# Side-chain swaps in a nanobody against a BrnT family toxin

The target is a bacterial BrnT family toxin: MIIDYDPNKSARNEQERGLPFTAAECFDWDGAVFSEDTRNDYPERRFIGLGKIGERVHVVCFTPITDGIRVISLRKANAREVRSYENATHE

The starting binder is a 115-residue nanobody: QLQLVESGGGLVQAGGSMRLSCAASRNIFILVMGWHRQAPGKQRELVAKIWLITTDYADSVKGRFTISRDNTKNTVYLQMNSLKVEDTAVYYCAAYSFRTDTLYWGQGTQVTVSS

The predicted pose of the binder on its target:
């Protein structure tokens, strides 16, 4: 899977969160829970994945590209998001 | 492992409509889902595929067939309208994982279009 991103955004995310967007390569895509992000009128459709990197639940925001995805943001999940992930994957 | 089970095939008159379903045994959201078909004496060919929001169709079915999916049911659909005798084939559901580079196939369902 191609994982593309804005290098400036990735560098900023690494500085602020310790998470370069290359960390999405370790994201559990097969075990994740997905939804469409409709919170704003984005110029292109965005999707949210809740899934693990290692033992921690993370949130990836991405958009589809040819043969892969473009990462828009990556962060650790908050407590509510962890509970949502646990509920969805236990069923 | 991923299991795919097609349903909805059968006999239909030319000009008619039919809807195929493909139920998956697990989440299909991040997978490339598709329909292929194989007519007697021909090679298997792609009919339609869907990757997240992106769809692609064979030229011979554009405007007549629509691929869609319901992620809550882990199911992919092929709506076939304005059917022609040349659409007669065994239709196969397929799933491809970019992450594992693995291609999965269903068992196929026969679609027969009579004139």
């Amino acid at each position: 899977m191609i994982i593309d991103y804005d290098p400036n955004k990735s560098a900023r995310n690494e500085q602020e969160r310790g998470l370069p967007f290359t960390a999405a390569e370790c994201f559990d895509w097969d075990g994740a829970v997905f939804s469409e992000d409709t919170r704003n009128d984005y110029p292109e459709r965005r999707f949210i994945g809740l899934g693990k990197i290692g033992e921690r639940v993370h949130v990836v925001c991405f958009t589809p590209i040819t043969d892969g995805i473009r990462v828009i943001s990556l962060r650790k999940a908050n407590a509510r998001e962890v509970r949502s992930y646990e509920n969805a994957t236990h069923e | 492992q991923l299991q795919l089970v097609e349903s909805g095939g059968g006999l239909v008159q030319a000009g008619g409509s039919m809807r195929l379903s493909c139920a998956a045994s697990r989440n299909i959201f991040i997978l490339v889902m598709g329909w292929h078909r194989q007519a007697p004496g021909k090679q298997r060919e792609l009919v339609a595929k869907i990757w997240l929001i992106t769809t692609d169709y064979a030229d011979s079915v554009k405007g007549r067939f629509t691929i869609s999916r319901d992620n809550t049911k882990n199911t992919v659909y092929l709506q076939m309208n304005s059917l022609k005798v040349e659409d007669t084939a065994v239709y196969y559901c397929a799933a491809y994982s970019f992450r594992t580079d693995t291609l999965y196939w269903g068992q196929g369902t026969q679609v027969t279009v009579s004139s």

The site on the target combines helix residues W29 and D30, strand residues F34, F47, F62, P64, I65, G68 and I69, and loop residues M1, A32, R45, T66 and D67. Numbering runs sequentially along each chain, with no antibody scheme, and CDR1 to CDR3 are the nanobody's binding loops.

Every structure here is computed, and every binding outcome is predicted rather than measured. Each step is compared with the baseline, the best design so far.

## 1. R26K

Problem: Binder R26, in CDR1, only grazes target D30. Should R26K get priority when choosing binders to make?

Solution: There is no particular reason, as predicted binding is about unchanged. Lysine makes no lasting contact, suggesting that the arginine contributes little. The baseline stays.

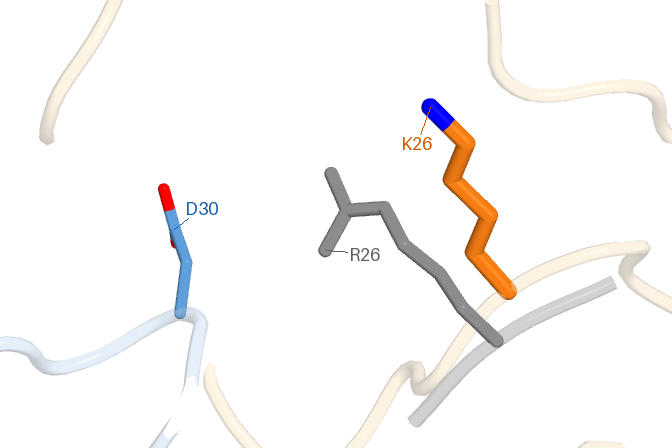
R26K beside target D30, with the old side chain gray, the new one orange and the target blue. Only one of the repeated predictions is pictured each time, with dashes for its possible hydrogen bonds; the discussion ignores those that don't recur across predictions.

## 2. W51I

Problem: Binder W51, in CDR2, lies against target G68 and hydrogen bonds to the backbone of I65 and G68. Is binding worse or better with W51I?

Solution: Worse, the prediction says, so W51 stays. The variant cannot be placed reliably on the target. Isoleucine has neither tryptophan's broad ring nor a side-chain hydrogen bond donor, and either loss could matter.

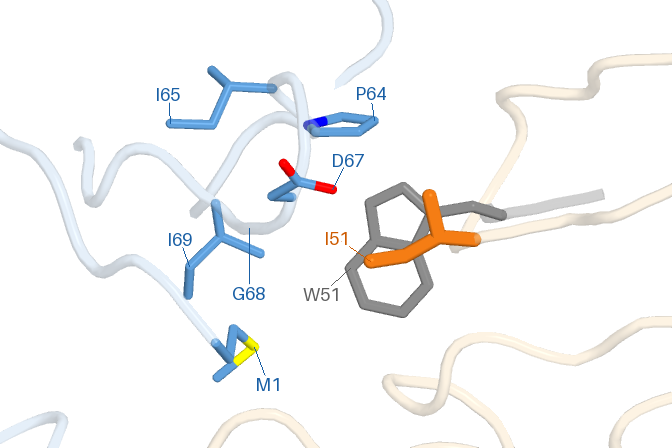
W51I with target residues including I65 and G68.

## 3. R26S, F98N and T100V

Problem: Binder R26 and T100 skim target D30. In CDR3, F98 rests on target M1 and D67 and shares a backbone hydrogen bond with M1. Consider R26S, F98N and T100V together. Do they raise, lower or preserve binding?

Solution: They lower predicted binding and are dropped. No dependable pose emerges. Trading a large hydrophobic ring for polar asparagine is a plausible cause, though the swaps cannot be judged separately.

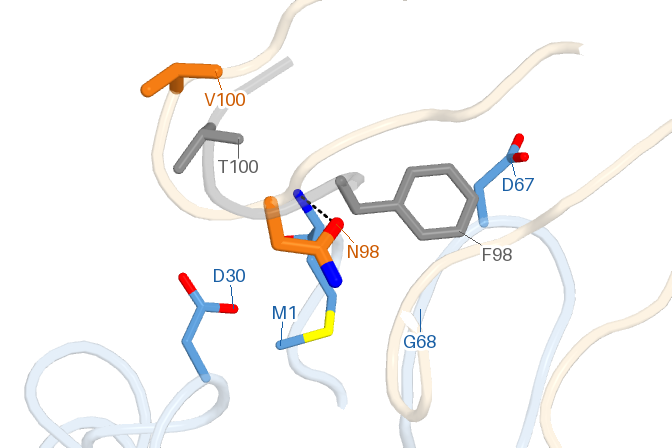
F98N and T100V with target M1, D30, D67 and G68.

## 4. N27I, I53K and S97R

Problem: Binder I53, in CDR2, sits against target R45 and F47. Binder N27 brushes target A32, and binder S97 brushes target D30. If N27I, I53K and S97R were the only differences from the baseline, would binding remain the same?

Solution: No, it is expected to decrease, and the baseline holds. The pose is uncertain. Lysine might be repelled by the positive target R45, but either companion swap could also be responsible.

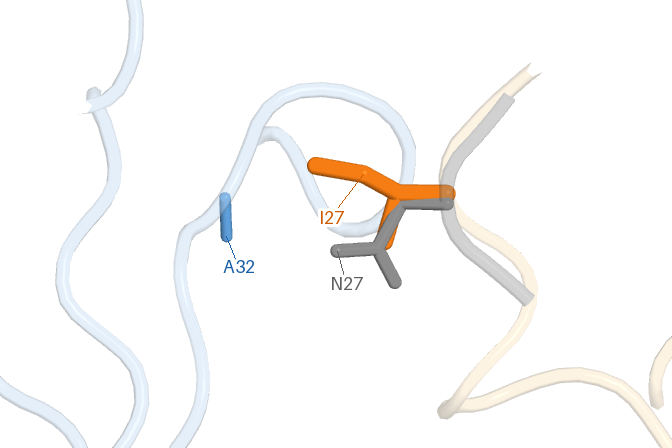
N27I near target A32, with the variant laid onto the earlier design's pose.

## 5. I30V, S97Y and F98M

Problem: Binder I30, in CDR1, contacts target W29. In CDR3, S97 and F98 lie by target D30 and M1/D67, respectively. Can you tell whether I30V, S97Y and F98M together improve or worsen binding?

Solution: They worsen predicted binding, so the set is discarded. The model offers no trustworthy contacts. Valine may leave a gap or tyrosine may crowd the loop, but no single swap can be blamed.

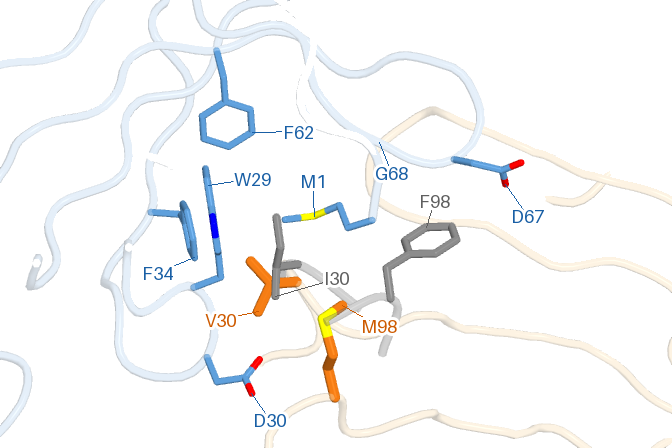
I30V and F98M with target residues including M1, W29 and D67.

## 6. I53T

Problem: Binder I53 touches target R45 and F47. Claim: the I53T variant and the baseline bind about equally. True or false?

Solution: True, as modelled, and the baseline stays. Threonine keeps both neighbors. It branches near the backbone as isoleucine does, and its hydroxyl seems acceptable beside the charged arginine.

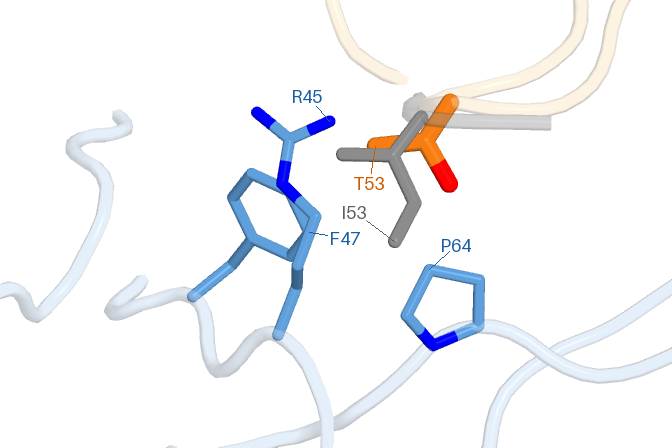
I53T with target R45, F47 and P64.

## 7. F29M

Problem: Binder F29, in CDR1, nestles among target F34, F47 and F62. Does F29M deserve priority?

Solution: No, predicted binding falls, and F29 remains. The variant has no convincing pose. Methionine is also hydrophobic, so this aromatic patch probably favors the shape and rigidity of a ring.

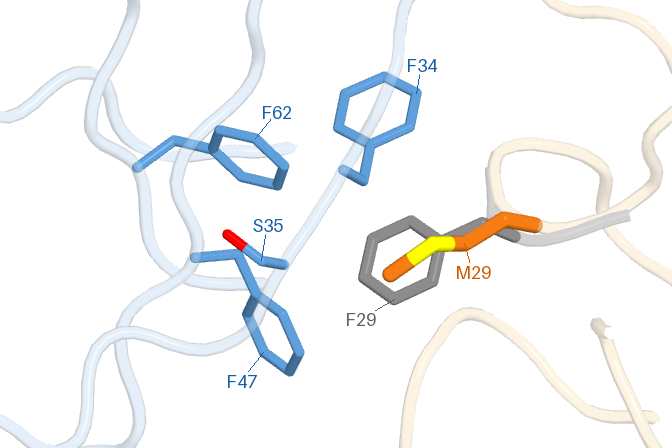
F29M with target F34, S35, F47 and F62.

## 8. I53A

Problem: I53A trims the binder side chain beside target R45 and F47 to a methyl group. Is binding worse or better?

Solution: Neither, since the prediction is about the same, and the baseline stands. Even alanine reaches both residues, which suggests that isoleucine's extra carbons add little.

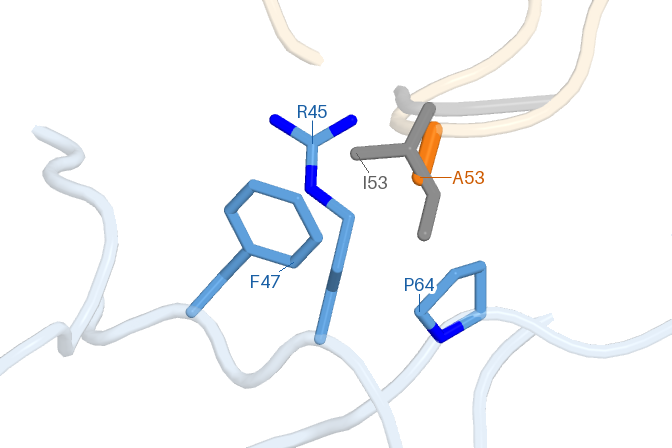
I53A with target R45, F47 and P64.

## 9. F98M

Problem: Binder F98 leans on target M1 and D67, with a backbone hydrogen bond to M1. Consider F98M alone. Does it raise, lower or preserve binding?

Solution: It raises predicted binding and becomes the baseline. Methionine keeps the same partners and hydrogen bond, so these contacts do not explain the gain. A flexible chain may simply fit better than a ring. The loss in step 5 therefore probably involves I30V, S97Y or both.

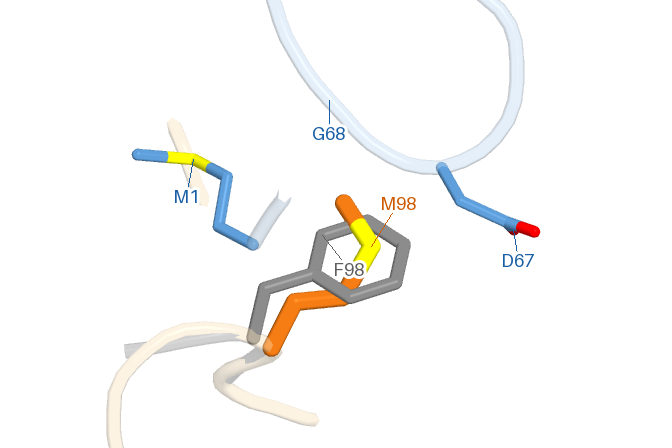
F98M with target M1, D67 and G68.

## 10. I28V, I30A and I53T

Problem: In this baseline, binder I30 meets target W29, F34 and F62. Binder I28 has no stable contact, while I53 still adjoins target R45 and F47. With I28V, I30A and I53T as the only differences, would binding remain the same?

Solution: No, it is predicted to decrease sharply, and the set is dropped. No reliable pose is found. I30A is the likeliest cause, because it strips hydrophobic bulk from an aromatic surface and I53T is neutral in step 6, but it is not tested alone.

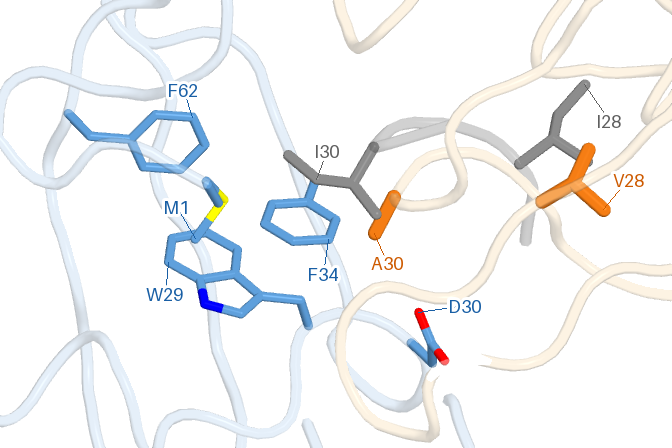
I30A and I28V with target residues including W29, F34 and F62.

## 11. I53F, M98T and R99Y

Problem: Binder I53 contacts target R45 and F47, binder M98 contacts target M1 and D67, and binder R99 lies along target W29. Do I53F, M98T and R99Y together improve or worsen binding?

Solution: They worsen it in the prediction, leaving the baseline in place. The pose is unresolved, as is the cause. Phenylalanine could crowd position 53, threonine could be too short at 98, or losing the positive charge near target D30 could hurt.

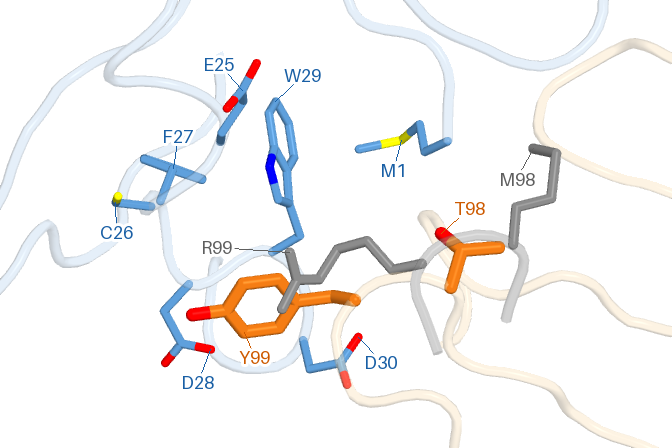
R99Y and M98T with target residues including M1, W29 and D30.

## 12. I53T

Problem: Binder I53 still rests against target R45 and F47. Claim: with M98 in the binder, the I53T variant and the baseline bind about equally. True or false?

Solution: True, the computed binding is about equal, so nothing is carried forward. Threonine again keeps both contacts, supporting the idea that this position is tolerant.

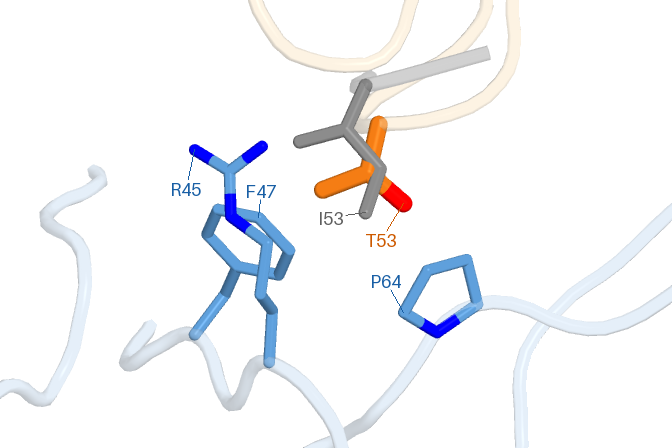
I53T beside target R45, F47 and P64.

## 13. I30F

Problem: Binder I30 sits among target W29, F34 and F62. Should I30F move up the list of binders to make?

Solution: Not particularly, as predicted binding is about unchanged, and I30 stays. Phenylalanine keeps those partners and also reaches target M1 and I69. The wider contact brings no clear gain, perhaps because fitting the ring carries its own cost.

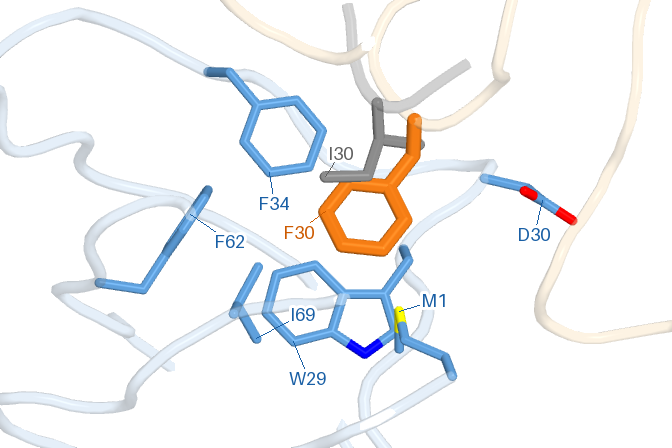
I30F with target residues including M1, W29, F34, F62 and I69.

## 14. I53T, M98L and L103E

Problem: Binder I53 touches target R45 and F47, and binder M98 touches target M1 and D67. L103, in CDR3, has no persistent contact. Is binding worse or better with I53T, M98L and L103E?

Solution: Better, by prediction, and all three enter the baseline. T53 and L98 keep their predecessors' contacts, and E103 gains no steady partner. Binder W51 now presses against target M1 and regains the hydrogen bonds to the I65 and G68 backbone seen in the starting design. Since I53T alone is neutral, M98L or L103E may help the loops settle, but neither is isolated.

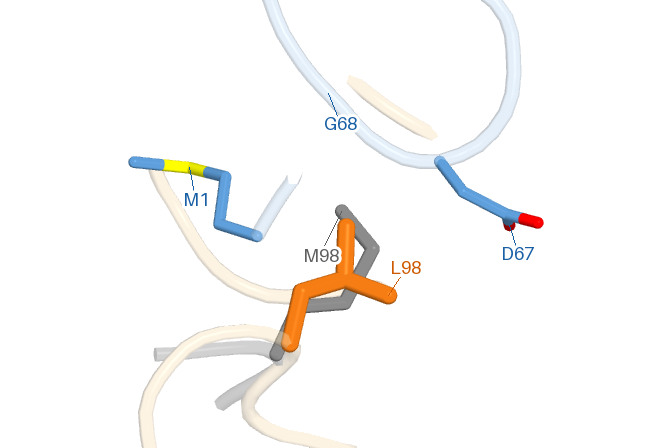
M98L with target M1, D67 and G68.

## 15. T54L

Problem: Binder T54, in CDR2, only just reaches target P64. Consider T54L. Does it raise, lower or preserve binding?

Solution: It raises predicted binding greatly and joins the baseline. Leucine settles against target P64 and I65. Its longer, nonpolar side chain probably covers hydrophobic surface that threonine leaves exposed.

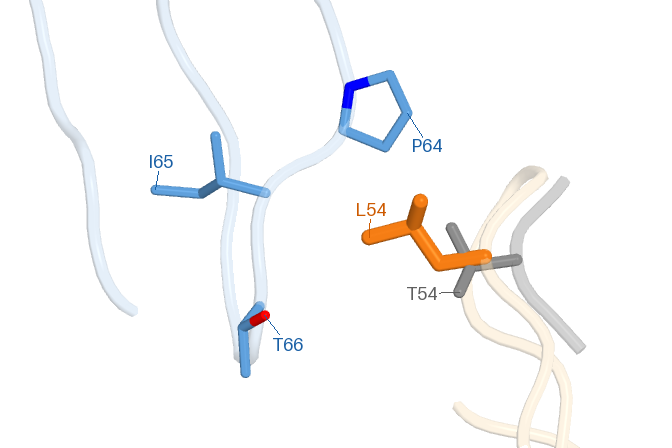
T54L with target P64, I65 and T66.

## 16. W51T

Problem: Binder W51 contacts target M1 and G68 and hydrogen bonds to the backbone of I65 and G68. If W51T were the only change, would binding remain the same?

Solution: No, it is predicted to decrease, so W51 is kept. Threonine holds no steady contact. Binder T53 also loses target R45 and F47, and binder L54 loses target P64. Meanwhile, target D30 gains a salt bridge with binder R26, and its backbone hydrogen bonds to binder N27. The nanobody seems to shift toward CDR1 without tryptophan to anchor CDR2.

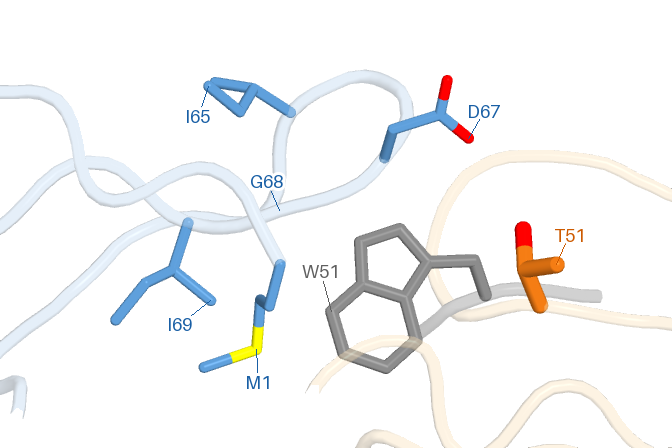
W51T with target residues including M1, I65 and G68.

## 17. L54Y

Problem: Binder L54 covers target P64 and I65. Can you tell whether L54Y improves or worsens binding?

Solution: It worsens modelled binding, and L54 stays. Tyrosine touches the same residues and binder T53 adds target P64, so the contacts do not explain the loss. A rigid ring with a polar tip may suit this patch less well than leucine.

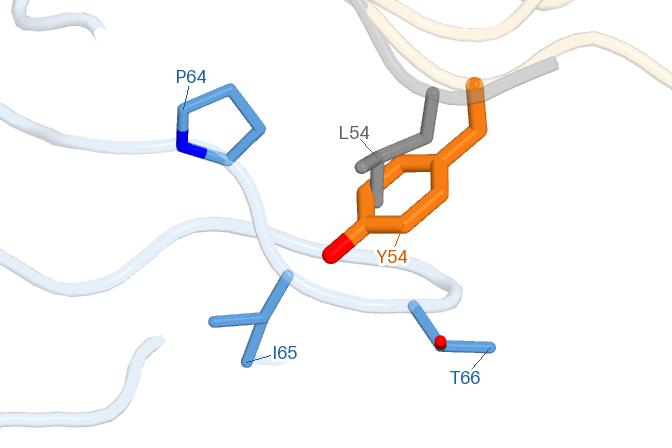
L54Y with target P64, I65 and T66.

## What this target wants

The best design, from step 15, is: QLQLVESGGGLVQAGGSMRLSCAASRNIFILVMGWHRQAPGKQRELVAKIWLTLTDYADSVKGRFTISRDNTKNTVYLQMNSLKVEDTAVYYCAAYSLRTDTEYWGQGTQVTVSS

It carries I53T, T54L, F98L and L103E, has a confidently modelled interface, and is predicted to bind far better than the start.

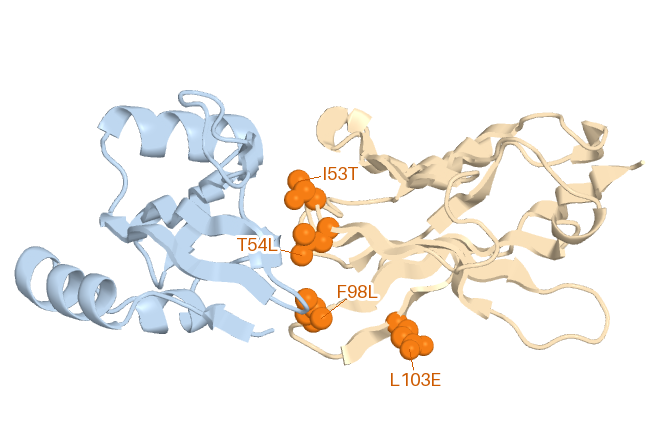
The final complex, with the target pale blue, the binder pale orange and the side chains that differ from the start as orange spheres.

The predictions favor a largely hydrophobic interface secured by hydrogen bonds to the target's backbone. In CDR1, that means an aromatic F29 against target F34 and F47, and isoleucine or phenylalanine at 30 beside target W29. In CDR2, it means W51 at the backbone of target I65 and G68, and leucine at 54 over target P64 and I65. Binder L52 contacts target F62 and P64 but is never varied, while position 53 accepts isoleucine, threonine or alanine.

In CDR3, the favored designs carry methionine or leucine at 98, against target M1 and D67. They also retain R99, which forms a salt bridge with target D30 in the final model, though its contribution is not isolated.

The predictions argue against replacing binder W51 with isoleucine or threonine, F29 with methionine, or L54 with threonine or tyrosine. Less certainly, because the evidence comes from combined swaps, they discourage a smaller side chain at 30, a positive charge at 53 and a short polar residue at 98.